The target is an Activator of Hsp90 ATPase-like protein from Actinoplanes. Its binding site combines a tryptophan-rich helix, a glycine-rich loop, and neighboring surfaces that mix charged and nonpolar side chains.

Target sequence: MVGVELSEERRRGIGVALNEADWVGITVEPAGHRVTVAFDVLTSPAREARTELVLDGVGRVAASLRHGRWDDPAAPVQPFGLGELPGVVRGFGGCPIYGWEFIDPPERDWLEWRDRLSLDVAFRPAPGRHVLELFQEGDTEPPRHLDLRVWFDALRVTRGGAELPVQEFIDGGRRWWNALWAGDPRTGGTGIAPVR

Starting minibinder, 79 residues: SKELEETEEEFRELAKEYKAVFDELIEAVVAGDQSAASKQRKHDLRVELRELRKEARKLLAKIGKLQEEDRKAKKKGNH

The two are predicted to dock like this:
């Protein structure tokens, strides 16, 4: 399996590079054990260079779509099928992604959530070596919340369909944010970096 | 201009605040604590970052406007 070790330092760097990104899409390929998450990141504007996290060796996908506060255990859960997931993600358009985490949660955490799951599909008996959680909050009243967890073995980054080494993705994110903190005018009001 | 310089300084101060909150969020995420208290703290930090980014976008738009006004003034010249 071609992949990069997901050390604490790499998870931190990926988090910096994804900061303020728009979560624009998701593709699920159950037979290929792959999930691809598409972002418009600040470091690579969406023109033709959309950034994707490609998760390989995916053994489980679970999601919770709720109508209410993020922390309300009684919030109504909207069930949906795996084929509907791309449409659900697109329904949260218009805001930067609310959050992400790389986690390997104990099974008890999802036992506590089992009554709050909209979707829980196994692709393989072994779910994966890592977990990526993505979560988004909608602007409706009451708010909607989506938590998505993908269990996977390896992560790759692509840009414009071509593989981008994970370290280059991280380094580009660091350069953009450092330029913003230094007051570089090239990081202008659009949040799009004109130079690497 | 004086207004442009003041707005740029306001943006730099806001950016420092954003960075401090963002660094705190990243440390909380990396710590991996899944308790209710930690989840609430991470949520509150994320809300704060969204608000700071909204204000930063407003300041950046204002800076762009003031830069254009200064550029036009220089084109007309001070003689």
């Amino acid at each position: 399996m071609v992949g990069v070790e997901l050390s604490e330092e790499r998870r931190r760097g990926i988090g910096v590079a994804l900061n303020e990104a728009d979560w624009v899409g998701i593709t699920v390929e159950p037979a290929g054990h792959r999930v691809t998450v598409a972002f418009d990141v600040l470091t690579s504007p969406a023109r033709e260079a959309r950034t994707e996290l490609v998760l390989d060796g995916v053994g489980r996908v679970a999601a919770s779509l709720r109508h209410g506060r993020w922390d309300d255990p009684a919030a109504p859960v909207q069930p949906f099928g795996l084929g509907e997931l791309p449409g659900v993600v697109r329904g949260f358009g218009g805001c930067p992604i609310y959050g992400w985490e790389f986690i390997d949660p104990p099974e008890r955490d999802w036992l506590e959530w089992r009554d709050r799951l909209s979707l829980d599909v196994a692709f393989r008996p072994a779910p994966g070596r890592h977990v990526l959680e993505l979560f988004q909050e909608g602007d409706t009243e009451p708010p909607r919340h989506l938590d998505l967890r993908v269990w996977f073995d390896a992560l790759r980054v692509t840009r414009g369909g071509a593989e981008l080494p994970v370290q280059e993705f991280i380094d580009g994110g660091r350069r953009w944010w450092n330029a913003l903190w230094a007051g570089d005018p090239r990081t202008g009001g659009t949040g799009i970096a004109p130079v690497r | 201009s004086k207004e442009l310089e003041e707005t740029e300084e306001e943006f730099r101060e806001l950016a420092k605040e954003y960075k401090a909150v963002f660094d705190e969020l990243i440390e909380a995420v990396v710590a991996g604590d899944q308790s209710a208290a930690s989840k609430q703290r991470k949520h509150d930090l994320r809300v704060e970052l969204r608000e700071l980014r909204k204000e930063a976008r407003k300041l950046l738009a204002k800076i762009g406007k003031l830069q254009e006004e200064d550029r036009k003034a220089k084109k007309k010249g001070n003689h």

All structures and binding outcomes here were computed, and none has been checked by experiment.

## Trial 1: R50H+R53F+A61E

Under R50H+R53F+A61E, in the binder's second helix, the predicted interface became stronger. R53 had touched only target E20, whereas F53 also reached L42, W176, W177 and L180, a nonpolar patch suited to an aromatic ring. H50 traded a salt bridge with target E137 for a hydrogen bond to E20, and E61 met target G189. The mutations were carried forward together, their separate contributions unknown.

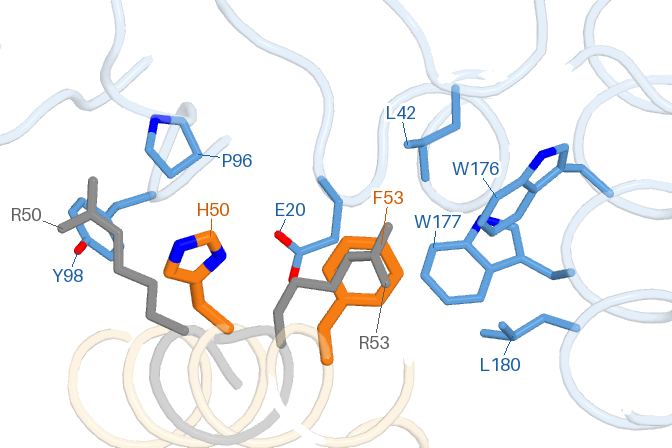
R53F and R50H (old side chains gray, new orange) with target E20, P96, W176 and W177 (blue). Only one of the repeated predictions is pictured each time, with dashes for its possible hydrogen bonds; the text follows the consensus of the predictions, so the two can differ.

## Trial 2: I26Q+F53R+Q67W

I26Q+F53R+Q67W was predicted to be highly unfavorable for binding and was dropped. The binder could not be placed reliably, leaving its new contacts unknown. Removing F53 from the nonpolar patch and I26 from beside target R12 plausibly cost important packing.

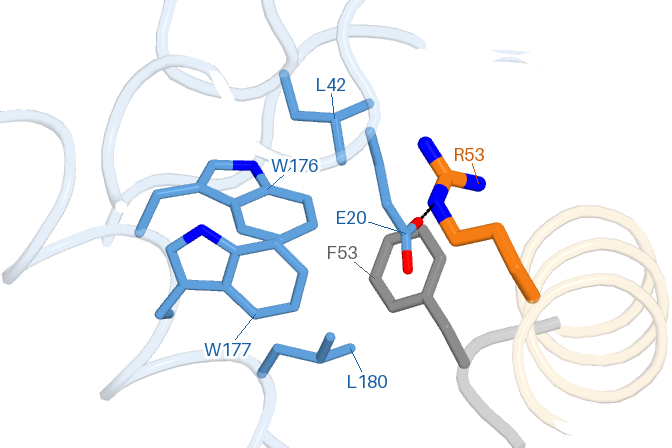
F53R with target L42, W176, W177 and L180.

## Trial 3: F22S+Q34K+G64Q

The F22S+Q34K+G64Q variant was expected to bind less strongly than the best design so far. Serine lost F22's contact with target V16, K34 only grazed target I103 where Q34 had lain against I103 and D109, and position 64 still had no steady partner. Reduced packing was the likely cause.

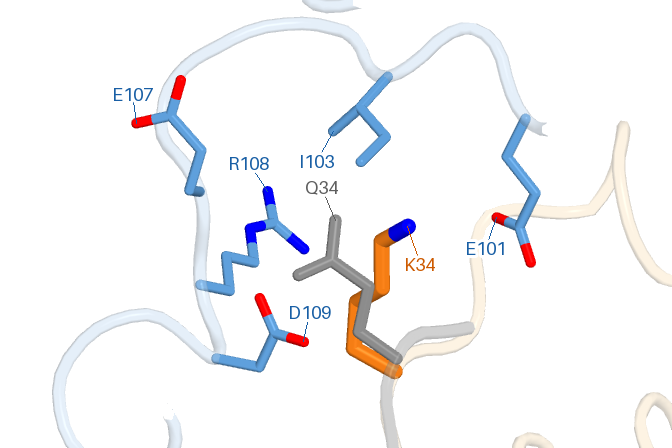
Q34K with target E101, I103 and D109.

## Trial 4: Y18R

Carrying Y18R in its first helix, the binder was severely impaired in predicted binding. Tyrosine had hydrogen-bonded to target N19 and rested on W177 and W181. Arginine instead formed a salt bridge with target E20, the binder shifted, and H50 lost its hydrogen bond to that glutamate. A long, charged side chain seemed ill suited here.

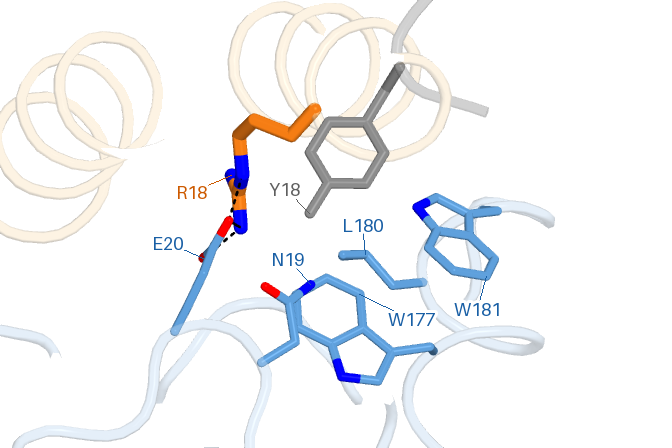
Y18R with target N19, E20, W177 and W181.

## Trial 5: A15L+Q34R+K39R

A15L+Q34R+K39R was a loss for modelled binding. L15 touched target W181 as alanine had, R34 gained a salt bridge to target E101, and R39 paired with target E133 and D147 instead of D109. These contacts did not explain the decline.

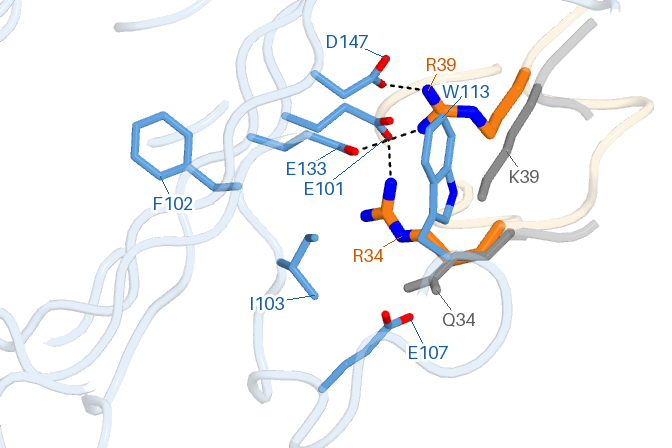
K39R and Q34R with target E101, I103, E133 and D147.

## Trial 6: Q34H+R46Q+R57Q

Q34H+R46Q+R57Q appeared to impair computed binding. H34 gained a hydrogen bond to target E101, but Q46 lost those to the target backbone at Y98 and W100. Q57 kept a bond to target G189 while losing T187 and G191. Glutamine, shorter and uncharged, probably could not match arginine's reach.

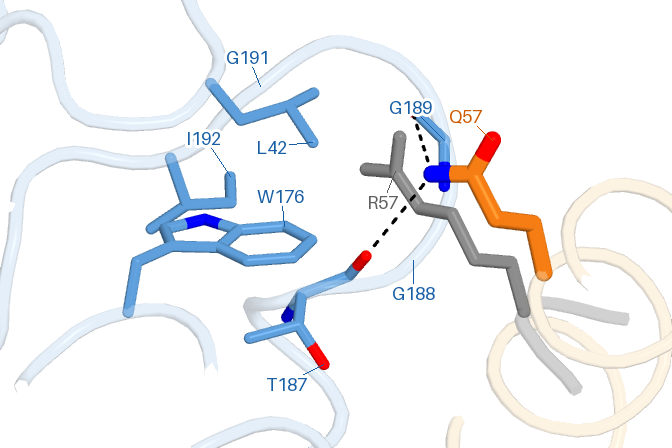
R57Q with target T187, G189 and G191.

## Trial 7: L49F

Under L49F, the modelled interface grew stronger. In the second helix, leucine had only brushed target E20, while phenylalanine lay against N19, E20 and W177. Binder F22 also gained contact with target W177 and W181, although Y18 lost its hydrogen bond to target N19. The larger ring probably filled spare room, and it was carried forward.

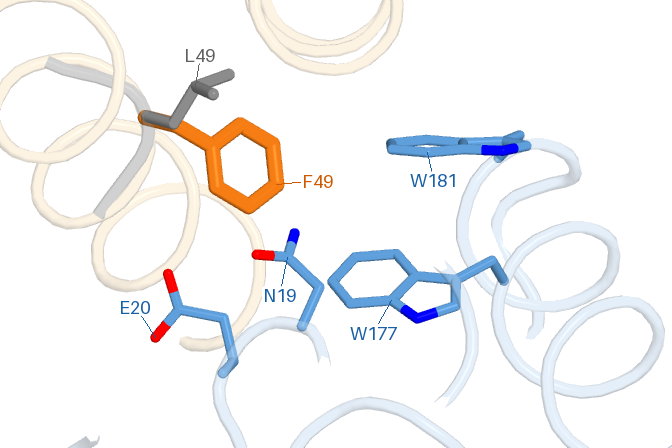
L49F with target N19, E20, W177 and W181.

## Trial 8: R57I

R57I was unfavorable for predicted binding. Isoleucine still touched target G188 but lost arginine's packing against W176 and its hydrogen bond to the T187 backbone. As with glutamine, the result suggested that this target loop suits a long hydrogen-bond donor.

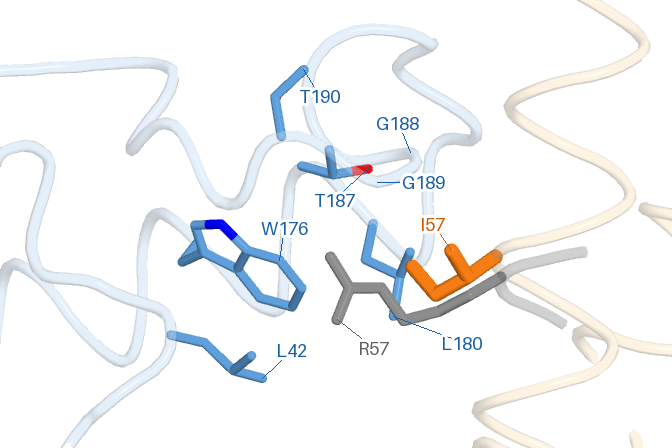
R57I with target W176, T187 and G188.

## Trial 9: F11L+I26T+G32E

The F11L+I26T+G32E variant was predicted to bind more weakly than the best design so far. Position 11 switched from target G183 to W181, and E32 found no steady partner. I26 had nestled against target R12 and V16, whereas T26 only skimmed R12 and W100. A polar residue at 26 may have weakened packing, though no variant isolated it.

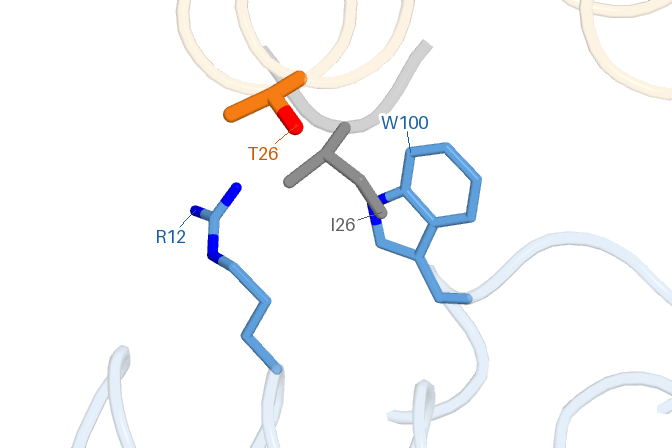
I26T with target R12 and W100, the old binder overlaid on the new pose.

## Trial 10: Q34H+K39I+Q67A

Carrying Q34H+K39I+Q67A, the binder was impaired in computed binding. In the loop between its helices, H34 stayed against target I103 but lost glutamine's hydrogen bonds to E101 and R149. I39 exchanged a salt bridge with target E112 for contact with W70, and A67 lost a faint touch on target P185. The missing polar contacts may have been responsible.

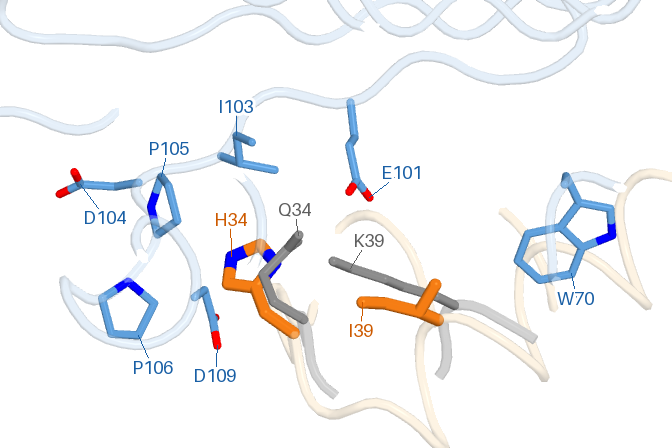
Q34H and K39I with target W70, E101 and I103.

## Trial 11: R46W

R46W was roughly binding-neutral in the prediction and was not kept. Tryptophan retained contact with target Y98 but lost G99 and the hydrogen bond to the W100 backbone. Its broad ring may have compensated.

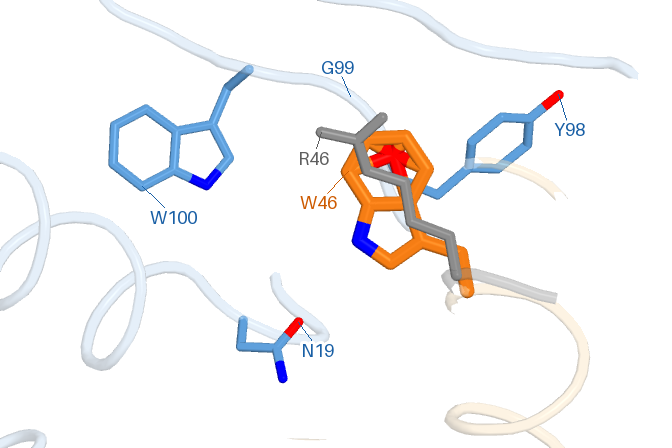
R46W with target Y98, G99 and W100.

## Trial 12: Y18A

Y18A appeared to improve predicted binding greatly and was carried forward. Tyrosine had leaned on target L180 and W181, while alanine touched only W181, so the contacts did not explain the gain. Perhaps a small side chain eased crowding beside the tryptophans, which would also fit the poor result with arginine.

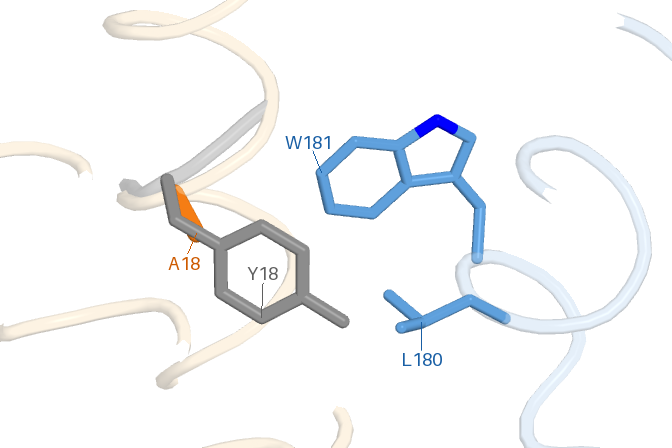
Y18A with target L180 and W181.

## Trial 13: L60Q

Under L60Q, the computed interface became weaker. Late in the second helix, leucine had sat among target L180, G183, P185, T187 and G188. Glutamine hydrogen-bonded to target D184 and T187 but lost most of that packing, and binder R57 lost part of its hold on the loop. Nonpolar fit seemed to matter more than the added bonds.

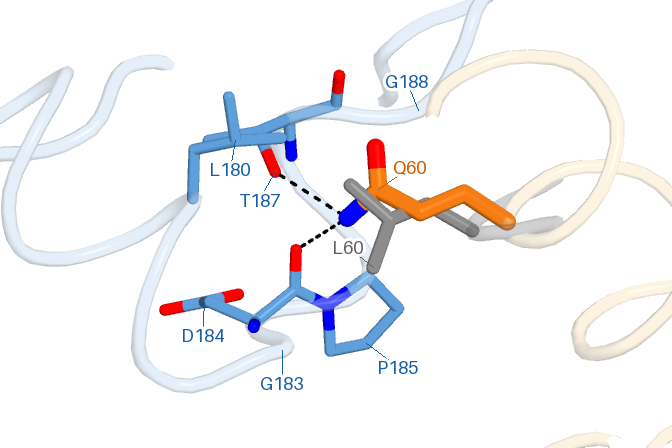
L60Q with target L180, D184, P185 and T187.

## Trial 14: V30L

V30L was essentially neutral for modelled binding and was not kept. At the end of the first helix, leucine retained valine's contact with target R12 and swapped E8 for R11, apparently an even trade.

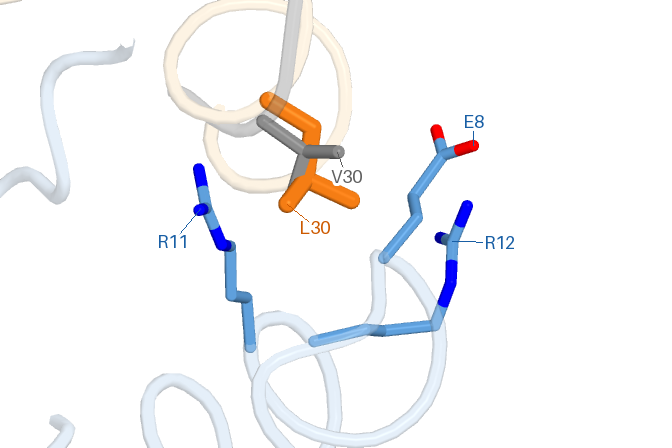
V30L with target E8, R11 and R12.

## Trial 15: K42R

The K42R variant was expected to bind about as strongly as the best design so far. Arginine preserved the salt bridge with target E101 and added packing against it, suggesting that either positive residue served. Lysine stayed.

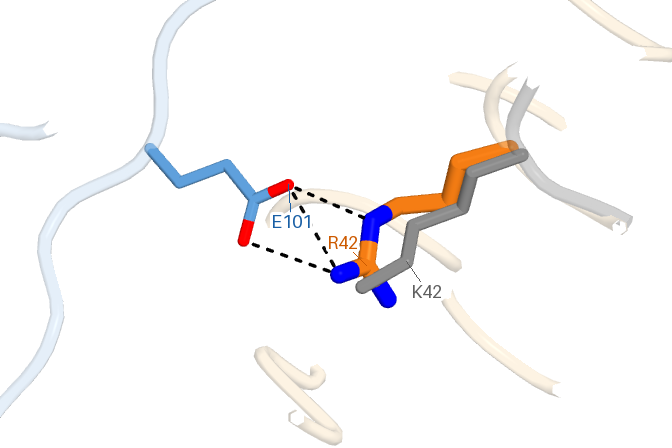
K42R with target E101.

## Trial 16: V30I+D33E+K39R

Carrying V30I+D33E+K39R, the binder was about unchanged in predicted binding. I30 added contact with target R11, E33 remained marginal at target E101, and R39 formed a salt bridge with target E112. These conservative changes probably altered too little to matter, and none was kept.

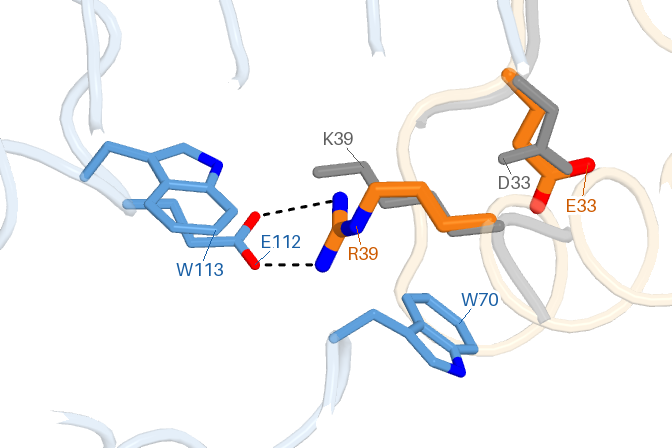
K39R and D33E with target W70, E112 and W113.

## The best design and what the target favors

The best design overall came from trial 12. It carried Y18A+L49F+R50H+R53F+A61E and was predicted to bind far better than the start.

Final sequence: SKELEETEEEFRELAKEAKAVFDELIEAVVAGDQSAASKQRKHDLRVEFHELFKEARKLLEKIGKLQEEDRKAKKKGNH

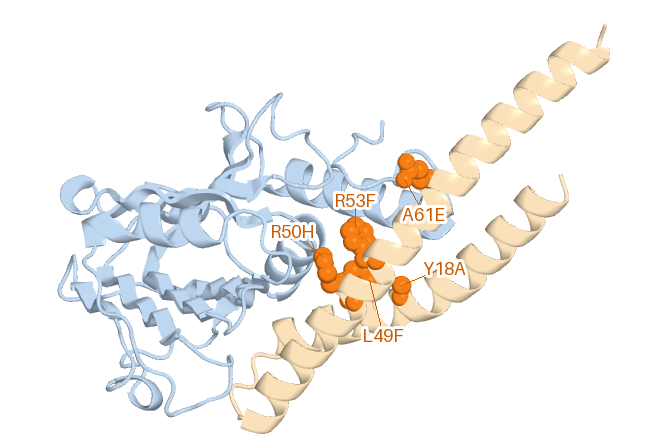
The final complex, with the target pale blue, the binder pale orange and side chains differing from the start as orange spheres.

The predictions favored an aromatic core of binder F22, F49 and F53 against the target surface around W176, W177, L180 and W181, with a small alanine at 18. Of these, only F49 and A18 were shown to help individually. Along the target's glycine-rich loop, they favored arginine at binder position 57 for backbone hydrogen bonds and leucine at 60 for packing.

Around that core, the favored design placed nonpolar I26 against target R12 and V16, H50 at target E20, and Q34 and a positive residue at 42 beside target E101. Binder positions 30, 42 and 46 tolerated the single mutations tried. The predictions argued against arginine at 18, isoleucine at 57 and glutamine at 60, and less directly against polar residues at 22, 26 and 53. An extra salt bridge or hydrogen bond was no assurance of better predicted binding, especially when it cost nonpolar packing.